# A nanobody interface on a deazaflavin-dependent oxidoreductase

## The starting pose

The target was a nitroreductase family deazaflavin-dependent oxidoreductase from *Amycolatopsis*, possibly a single domain of it.

Target: MIFLTTTGARTGKKHRVTLGALDIDGRLVVVASAMGSPKHPAWYHNLRHNPLVTVETEAETFEAEAVLPPDRDELFAAVVEREPGFADYQARTTRVLPVVELRRLDG

Starting nanobody: QVQLQESGGGLVQAGGSLRLSCAVSGITVSTALMYWYRQAPGKQRELVAIIASSGRILYADSAKGRFTISRDNTKNTVYLQMDNLKPEDTAVYYCNATKNYELYWGQGTQVTVSS

Here is the predicted structure of the unmutated complex.
């Protein structure tokens, strides 16, 4: 679990959410599943507008760039292998669930 | 225009086998994430198997050891070989694909396994 802070696309206000995150071969990823709801979650829209995010883990807080990797489909398969429930979320909706990689910035 | 068309369903005795086909047009199966899902009456759709462009394959626990997903890139077709079928495998089976943030579903094919 992590806390992800994004910047509101219209308002500029900070939005902090709790997300499950996975480490896939050294890549930190989160899935914009919203449990299969028909709309992308607000935090996904926010990071599409401003990819600078703050990540809080149990051990540290850091700034990251949120990236939509070109190998999304392969990453999603790896996510499903670890957490099969994401395939169920995908089946509940007509939108493709985004996979977002959080790349740490050095400062 | 993208189309996914399932075929190969039918009625089979328990312990029998069926091979489902998903003929695809409009996208190339070798570059997409291809899925089989199933839905029994009164239940939610559930994953059966995935084959990714890399050839990575995943099975749901209910399918492991009995079902095999494969693809034939020259026919642009994905298959689900189902062996040792059980009555609880009775469902409509759906082919599904994602590519380039687009989602495509087939119409489904009925599989009925009698005891």
């Amino acid at each position: 679990m992590i806390f992800l802070t994004t910047t509101g696309a219209r308002t500029g206000k900070k939005h902090r959410v709790t997300l499950g995150a996975l480490d896939i071969d050294g890549r930190l990823v989160v899935v914009a599943s919203a449990m299969g709801s028909p709309k992308h979650p607000a935090w996904y829209h926010n990071l599409r507008h401003n990819p600078l995010v703050t990540v809080e883990t149990e051990a540290e807080t850091f700034e990251a760039e949120a990236v939509l990797p070109p190998d999304r489909d392969e990453l999603f398969a790896a996510v499903v292998e670890r957490e099969p429930g994401f395939a169920d979320y995908q089946a509940r909706t007509t939108r493709v669930l985004p996979v977002v990689e959080l790349r740490r910035l050095d400062g | 225009q993208v189309q996914l068309q399932e075929s190969g369903g039918g009625l089979v005795q328990a312990g029998g086998s069926l091979r489902l086909s998903c003929a695809v047009s409009g996208i190339t199966v070798s570059t997409a994430l291809m899925y089989w899902y199933r839905q029994a009456p009164g239940k939610q759709r559930e994953l059966v198997a995935i084959i990714a462009s890399s050839g990575r394959i995943l099975y749901a626990d209910s399918a492991k050891g009995r079902f095999t997903i494969s693809r034939d890139n020259t026919k642009n077709t994905v298959y689900l070989q189902m062996d040792n079928l059980k009555p609880e495998d009775t469902a409509v089976y759906y082919c599904n694909a994602t590519k380039n943030y687009e989602l495509y579903w087939g119409q489904g094919t009925q599989v009925t396994v009698s005891s």

Structures and effects alike were computed from models and interface scores; nothing was measured. Residues are numbered sequentially along each chain.

In the starting pose, the nanobody lay across target helices and the loop running from Thr93 to Pro98. In CDR1, Leu33 packed against Asp73. In CDR2, Ile50 met Val80, Ser54 hydrogen-bonded to Glu74, Arg56 formed salt bridges with Glu74 and Glu81 while covering Ala77 and Ala78, and Leu58 rested on Val80 and Glu81. In CDR3, Thr98 hydrogen-bonded to Asp73, Tyr101 packed on Arg72, Val96 and Pro98, and Leu103 met Thr94. Two framework residues, Tyr37 and Leu47, contacted Ala87, and Tyr37 also reached Ala91.

Each variant below was compared with the parent, the best design up to that point. Where a model gave no reliable pose, the new contacts could not be read, and any explanation rests on those the parent had made.

## The helix face and the Thr93–Pro98 loop

The first variant carried leucine in place of Tyr35 (CDR1) and arginine in place of Ile50 (CDR2). Its predicted affinity fell sharply, and the parent was kept. Tyr35 had only grazed Arg72, Phe76 and Gln90, whereas Ile50 had packed on Val80. No reliable pose emerged, perhaps because a charged arginine suited nonpolar Val80 poorly.

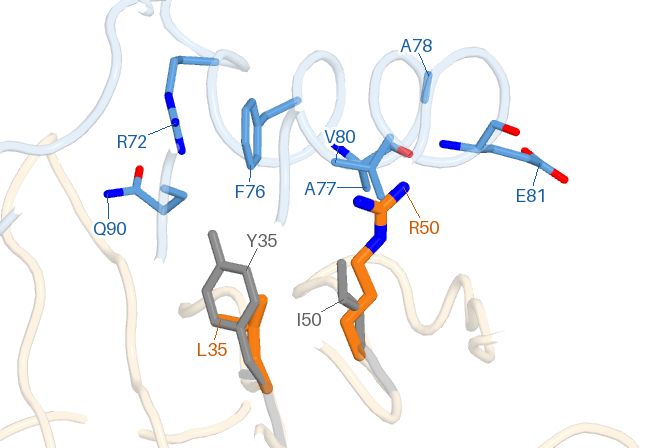
Arginine in place of Ile50 and leucine in place of Tyr35, laid onto the parent's pose near Phe76, Val80 and Gln90, with old side chains gray, new ones orange and target residues blue. Only one of the repeated predictions is pictured each time, with dashes for its possible hydrogen bonds; the text goes by what most predictions agree on, which may be fewer bonds.

Three CDR3 mutations came next: glutamine in place of Tyr101, proline in place of Glu102 and isoleucine in place of Leu103. This variant ranked far lower than the parent and was dropped. Tyr101 had covered Arg72, Val96 and Pro98, Glu102 had lightly touched Val96, and Leu103 had packed on Thr94; none of the replacements was placed reliably. Glutamine's polar chain may have been a poor match for Val96 and Pro98, though the three changes cannot be separated.

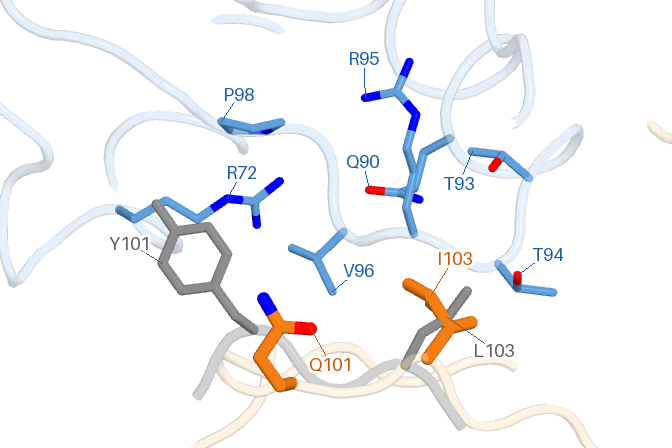
Isoleucine in place of Leu103 and glutamine in place of Tyr101, near Arg72, Thr94, Val96 and Pro98.

Threonine in place of Ser53, tyrosine in place of Arg56 and alanine in place of Leu103 were then combined. The variant greatly underperformed the parent in silico, which therefore stood. In the parent, Ser53 made slight contact with Glu74, Arg56 bridged Glu74 and Glu81, and Leu103 packed on Thr94. Uncharged Tyr56 could not have replaced those salt bridges, a likely contributor to the loss of a dependable pose.

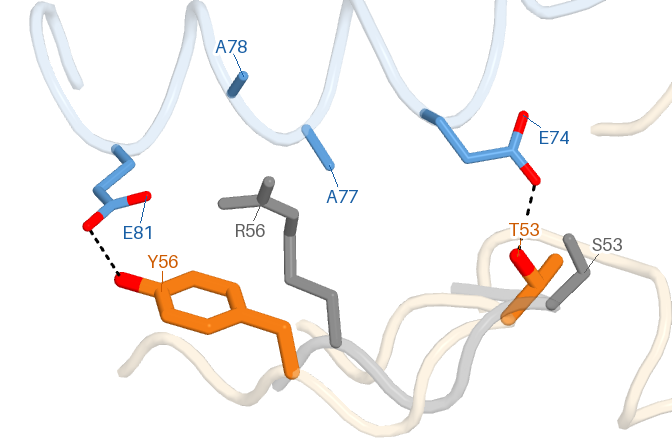
Tyrosine in place of Arg56 and threonine in place of Ser53, near Glu74, Ala77, Ala78 and Glu81.

A milder CDR3 pair followed, with serine in place of Thr98 and phenylalanine in place of Tyr101. It too was expected to reduce affinity greatly, and neither mutation was carried forward. Thr98 had hydrogen-bonded to Asp73, and Tyr101 had packed on Arg72, Val96 and Pro98. Serine keeps a hydroxyl and phenylalanine an aromatic ring, so the parent's contacts do not explain so large a drop.

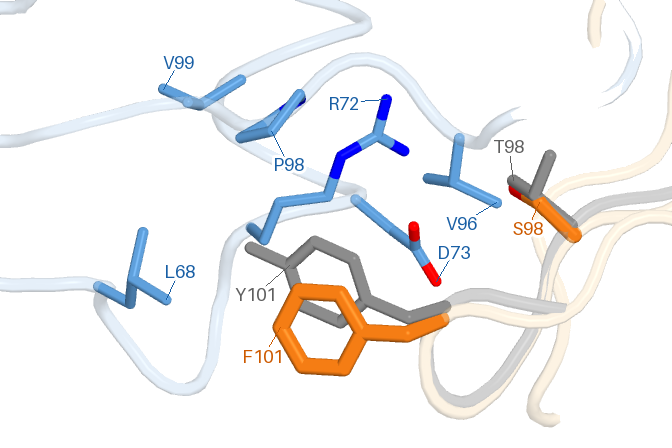
Phenylalanine in place of Tyr101 and serine in place of Thr98, near Arg72, Asp73, Val96 and Pro98.

## Asp73, Val80 and the CDR3 tip

The next variant placed lysine at Leu33, phenylalanine at Ile50 and tryptophan at Glu102. Predicted affinity dropped heavily, leaving the parent unchanged. Leu33 had packed on Asp73, Ile50 on Val80, and Glu102 had only brushed Val96. Lysine might have been expected to suit acidic Asp73, yet no reliable pose resulted; the larger ring at position 50 may have fitted badly beside Val80.

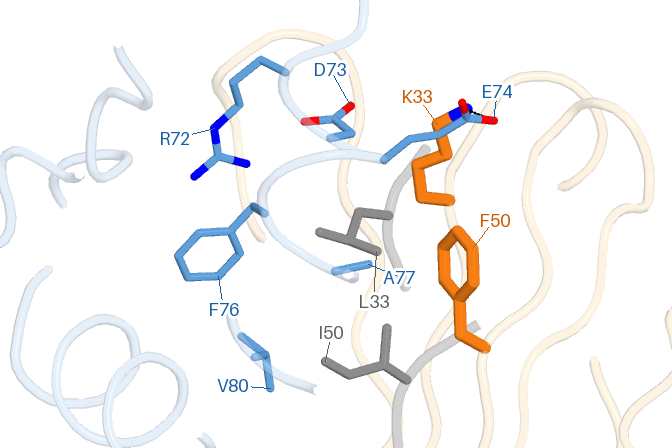
Lysine in place of Leu33 and phenylalanine in place of Ile50, near Asp73, Phe76, Ala77 and Val80.

Glycine in place of Leu33, lysine in place of Arg56 and leucine in place of Tyr101 formed another triple variant. It ranked far below the parent and was set aside. The parent's Leu33 packed on Asp73, its Arg56 bridged Glu74 and Glu81, and its Tyr101 covered Arg72, Val96 and Pro98. Lys56 retained the positive charge, but Gly33 had no side chain to pack on Asp73, which may have contributed to the uncertain pose.

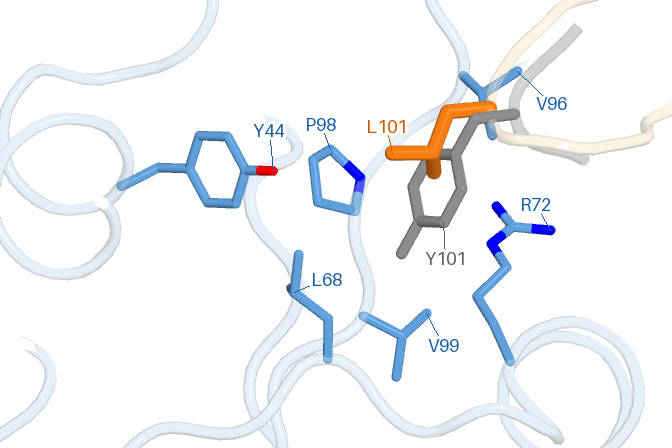
Leucine in place of Tyr101, near Tyr44, Arg72, Val96 and Pro98.

With glutamate in place of Leu58 and methionine in place of Leu103, the variant outperformed the parent in silico. Both mutations were carried forward. Leu58 had packed on Val80 and Glu81; Glu58 still packed on Glu81, but with like charges close together. Met103 kept Thr94 and added Gln90, while Arg45 gained Ala91 and Thr98 lost its hydrogen bond to Asp73. The longer methionine may have offset the unfavorable charge at position 58, although the pair was not tested separately.

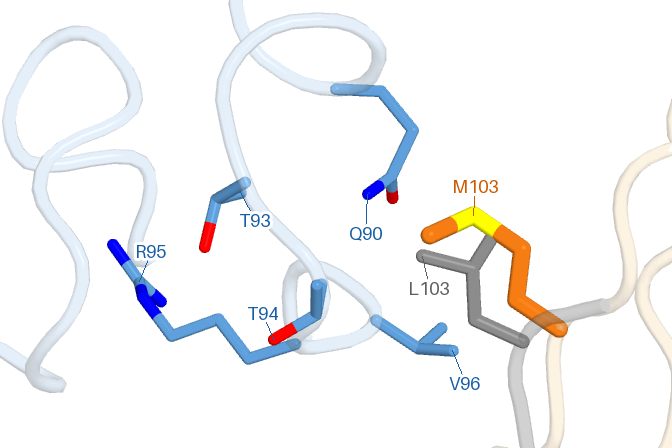
Methionine in place of Leu103, near Gln90, Thr93, Thr94 and Val96.

From this new parent, lysine replaced Ser53, aspartate replaced Glu102 and leucine replaced Met103. The result was a much lower rank, and the parent stayed in place. Ser53 had touched Glu74 lightly, Glu102 had done the same with Val96, and Met103 had packed on Gln90 and Thr94. Since Leu103 had been placed confidently in the starting design, its return alone probably does not account for the lost pose.

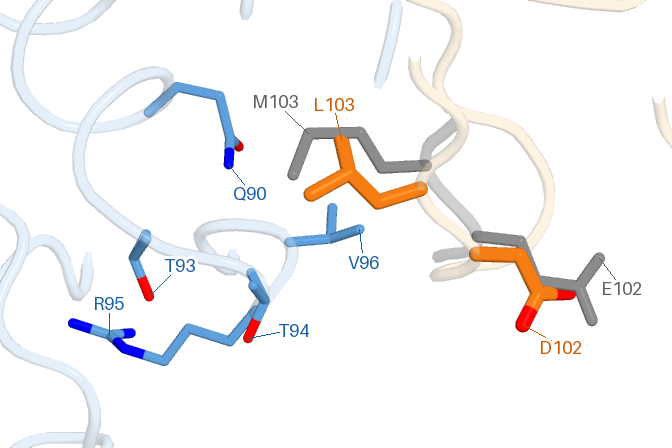
Leucine in place of Met103 and aspartate in place of Glu102, near Gln90, Thr94 and Val96.

## The acidic helix edge

Aspartate in place of Leu33 was paired with arginine in place of Ser54. Predicted affinity was far lower than the parent's, so neither mutation was kept. Leu33 had packed on Asp73, and Ser54 had hydrogen-bonded to Glu74. Arg54 would bring a charge opposite to Glu74's, but Asp33 would set a negative charge near Asp73, one possible reason that no reliable pose appeared.

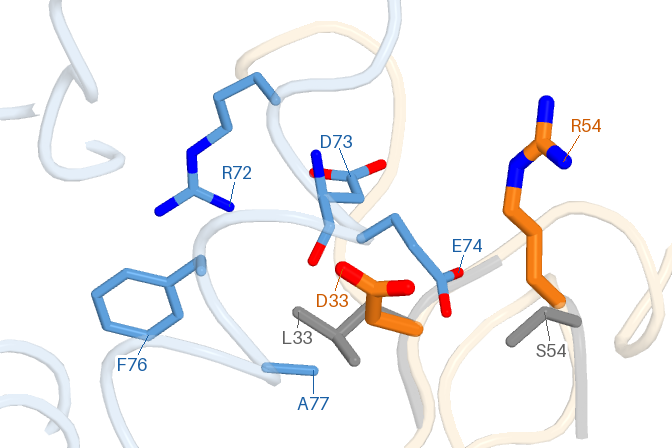
Aspartate in place of Leu33 and arginine in place of Ser54, laid onto the parent's pose near Asp73, Glu74 and Ala77.

Histidine in place of Ala52 and arginine in place of Glu58 made up the following variant. It was expected to reduce affinity strongly, and the parent was retained. Ala52 had sat lightly against Glu74 and Ala77, while Glu58 had packed on Glu81 despite their like charges. Arg58 should have eased that repulsion; the much larger histidine at position 52 may have been harder to accommodate.

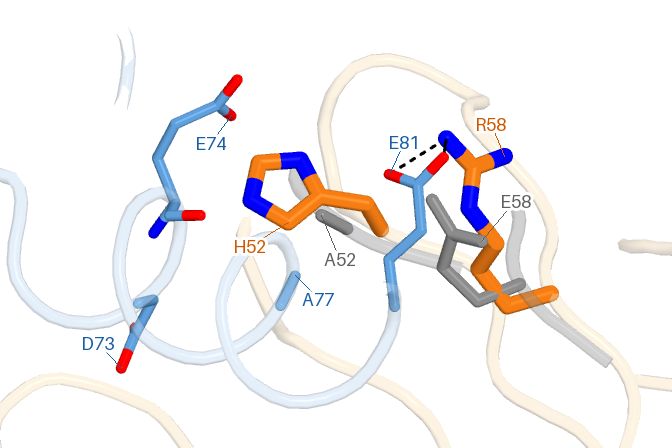
Arginine in place of Glu58 and histidine in place of Ala52, near Asp73, Glu74, Ala77 and Glu81.

Leucine in place of Arg56 then accompanied histidine in place of Tyr101. This variant fell far short of the parent in silico and was not adopted. Arg56 had packed on Ala77 and Ala78 and bridged Glu81, and Tyr101 had covered Arg72, Val96 and Pro98. Leu56 could still have met the alanines, but it had no charge to offer Glu81, which may have weakened the pose.

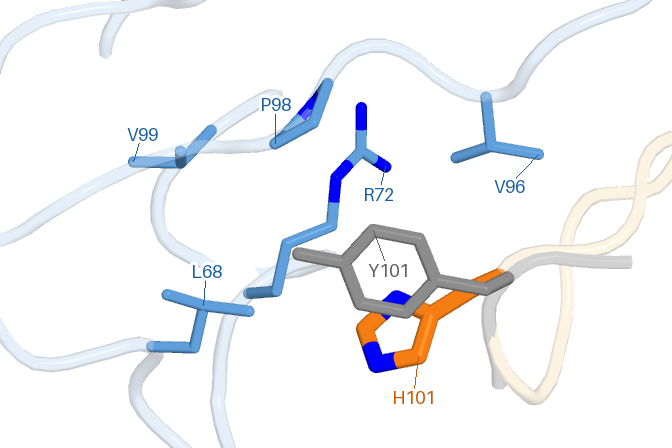
Histidine in place of Tyr101, laid onto the parent's pose near Arg72, Val96 and Pro98.

Position 56 changed again, to threonine, together with leucine in place of Glu102. Once more the variant ranked far lower, and the parent remained. Arg56 had made the same contacts with Ala77, Ala78 and Glu81, and Glu102 had only skimmed Val96. Threonine is short and uncharged, so losing the salt bridge is again a plausible part of the failure to find a firm pose.

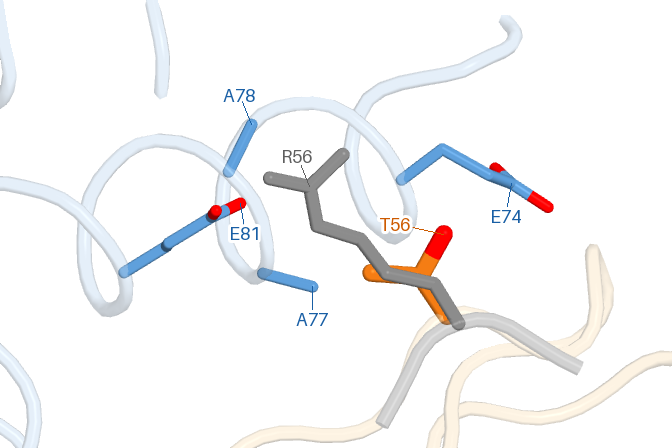
Threonine in place of Arg56, near Glu74, Ala77, Ala78 and Glu81.

## From Glu74 to the Thr94 strand of contacts

Arginine in place of Ser54, leucine in place of Tyr101 and phenylalanine in place of Met103 were introduced together. Predicted affinity rose, and all three mutations entered the new parent. Ser54 had hydrogen-bonded to Glu74; Arg54 packed on Asp71 and Glu74, and its backbone hydrogen-bonded to Glu74. Leu101 kept only light contact with Thr94, Arg95 and Val96, losing Tyr101's packing on Arg72 and Pro98. Phe103 packed on Gln90, Ala91 and Thr94, with a backbone-to-backbone hydrogen bond to Thr94. Elsewhere, Leu33 gained Phe76, Ile50 gained Ala77 and Ala52 gained Asp73, while Tyr35 lost Phe76 and Arg45 lost Ala91. The broader contacts of Phe103 may have compensated for the weaker ones at position 101.

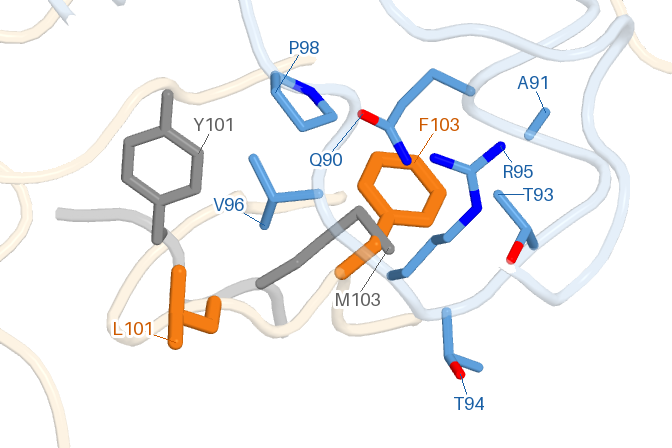
Phenylalanine in place of Met103 and leucine in place of Tyr101, near Gln90, Ala91, Thr94, Val96 and Pro98.

Next, arginine replaced Ser53 and aspartate replaced Thr98. The variant ranked far beneath the parent, which was left as it was. Ser53 had by then come to pack on and hydrogen-bond to Asp73, and Thr98 packed on Val96. Arg53 would carry a charge opposite to Asp73's, but a charged aspartate beside nonpolar Val96 may have been unfavorable, and the pose was not dependable.

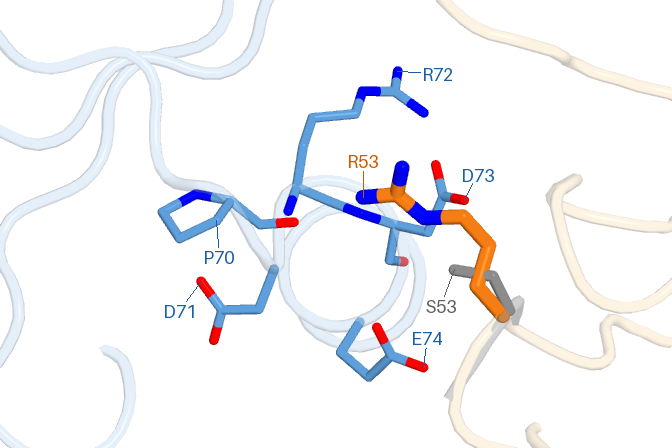
Arginine in place of Ser53, laid onto the parent's pose near Asp71, Arg72, Asp73 and Glu74.

Valine in place of Ile50 and tyrosine in place of Phe103 were small changes in size. Even so, predicted affinity fell steeply, and both were discarded. Ile50 had packed on Ala77 and Val80, and Phe103 on Gln90, Ala91 and Thr94, with its backbone bonded to Thr94. No trustworthy pose was found, and the earlier contacts do not show why such modest mutations cost so much.

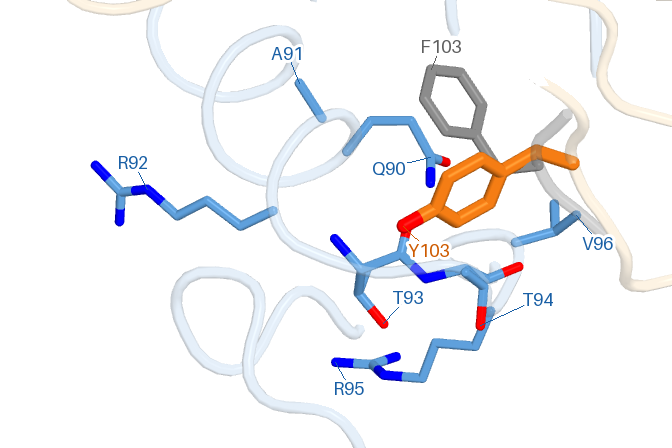
Tyrosine in place of Phe103, laid onto the parent's pose near Gln90, Ala91, Thr94 and Val96.

## Glu81 and the Val96–Pro98 patch

Valine in place of Glu58 was combined with tryptophan in place of Leu101. This variant ranked higher than the parent, and both mutations were carried forward. Glu58 had packed on Ala77 and Glu81 with like charges close together; Val58 kept both neighbors without that charge. Leu101's light contacts gave way to Trp101 packing on Val96 and Pro98. Arg56 also regained its salt bridge with Glu81, although Leu33 lost Phe76, Ile50 lost Ala77 and Ala52 lost Asp73. Relief of the repulsion at Glu81 probably helped, but the contribution of Trp101 was not isolated.

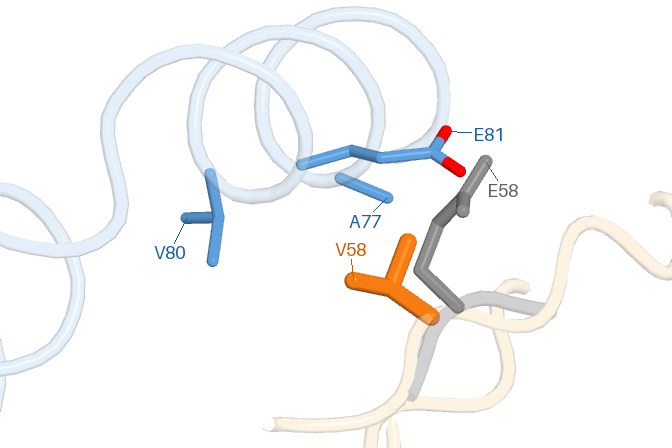
Valine in place of Glu58, near Ala77, Val80 and Glu81.

## The final interface

This last variant was the best design overall, ranking far above the starting nanobody in silico, with a confidently predicted interface. It differed from the start by Arg54, Val58, Trp101 and Phe103.

Final nanobody: QVQLQESGGGLVQAGGSLRLSCAVSGITVSTALMYWYRQAPGKQRELVAIIASRGRIVYADSAKGRFTISRDNTKNTVYLQMDNLKPEDTAVYYCNATKNWEFYWGQGTQVTVSS

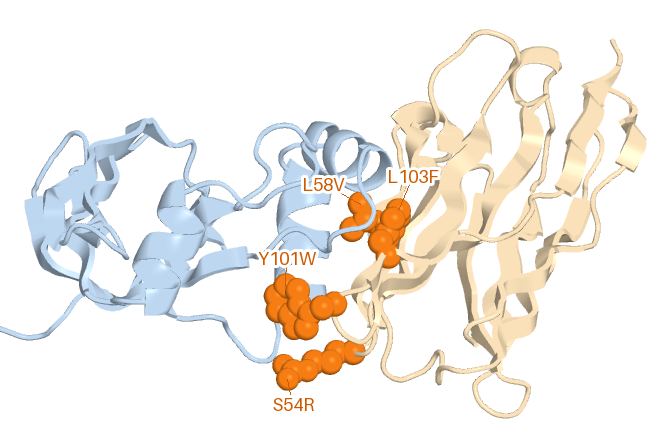
The whole final complex, with the target pale blue, the nanobody pale orange and the side chains that differ from the start shown as orange spheres.

## What this target wants from a binder

The predictions favor a binder that joins nonpolar packing to a few well-placed charges. At position 56, arginine appeared in every successful design, covering Ala77 and Ala78 and able to bridge Glu81. Tyrosine, lysine, leucine and threonine all failed there, always alongside other mutations, so positive charge alone may not suffice. Arg54 suited the acidic Asp71–Glu74 stretch in one combination but failed beside Asp33.

Ile50 is best kept against Val80, since arginine, phenylalanine and valine all accompanied large losses. Leu33 likewise outlasted lysine, glycine and aspartate. At position 58, leucine, glutamate and valine were all tolerated; the final valine avoids a like charge near Glu81.

In CDR3, position 103 favors a side chain that reaches both Gln90 and Thr94, as methionine and then phenylalanine did, although tyrosine failed when paired with Val50. At position 101, tryptophan gave firm packing on Val96 and Pro98, but leucine's mixed record shows that the surrounding residues matter. Changes at Ser53, Thr98 and Glu102 are best approached cautiously: every one tried came with a large predicted loss, but none was tested alone.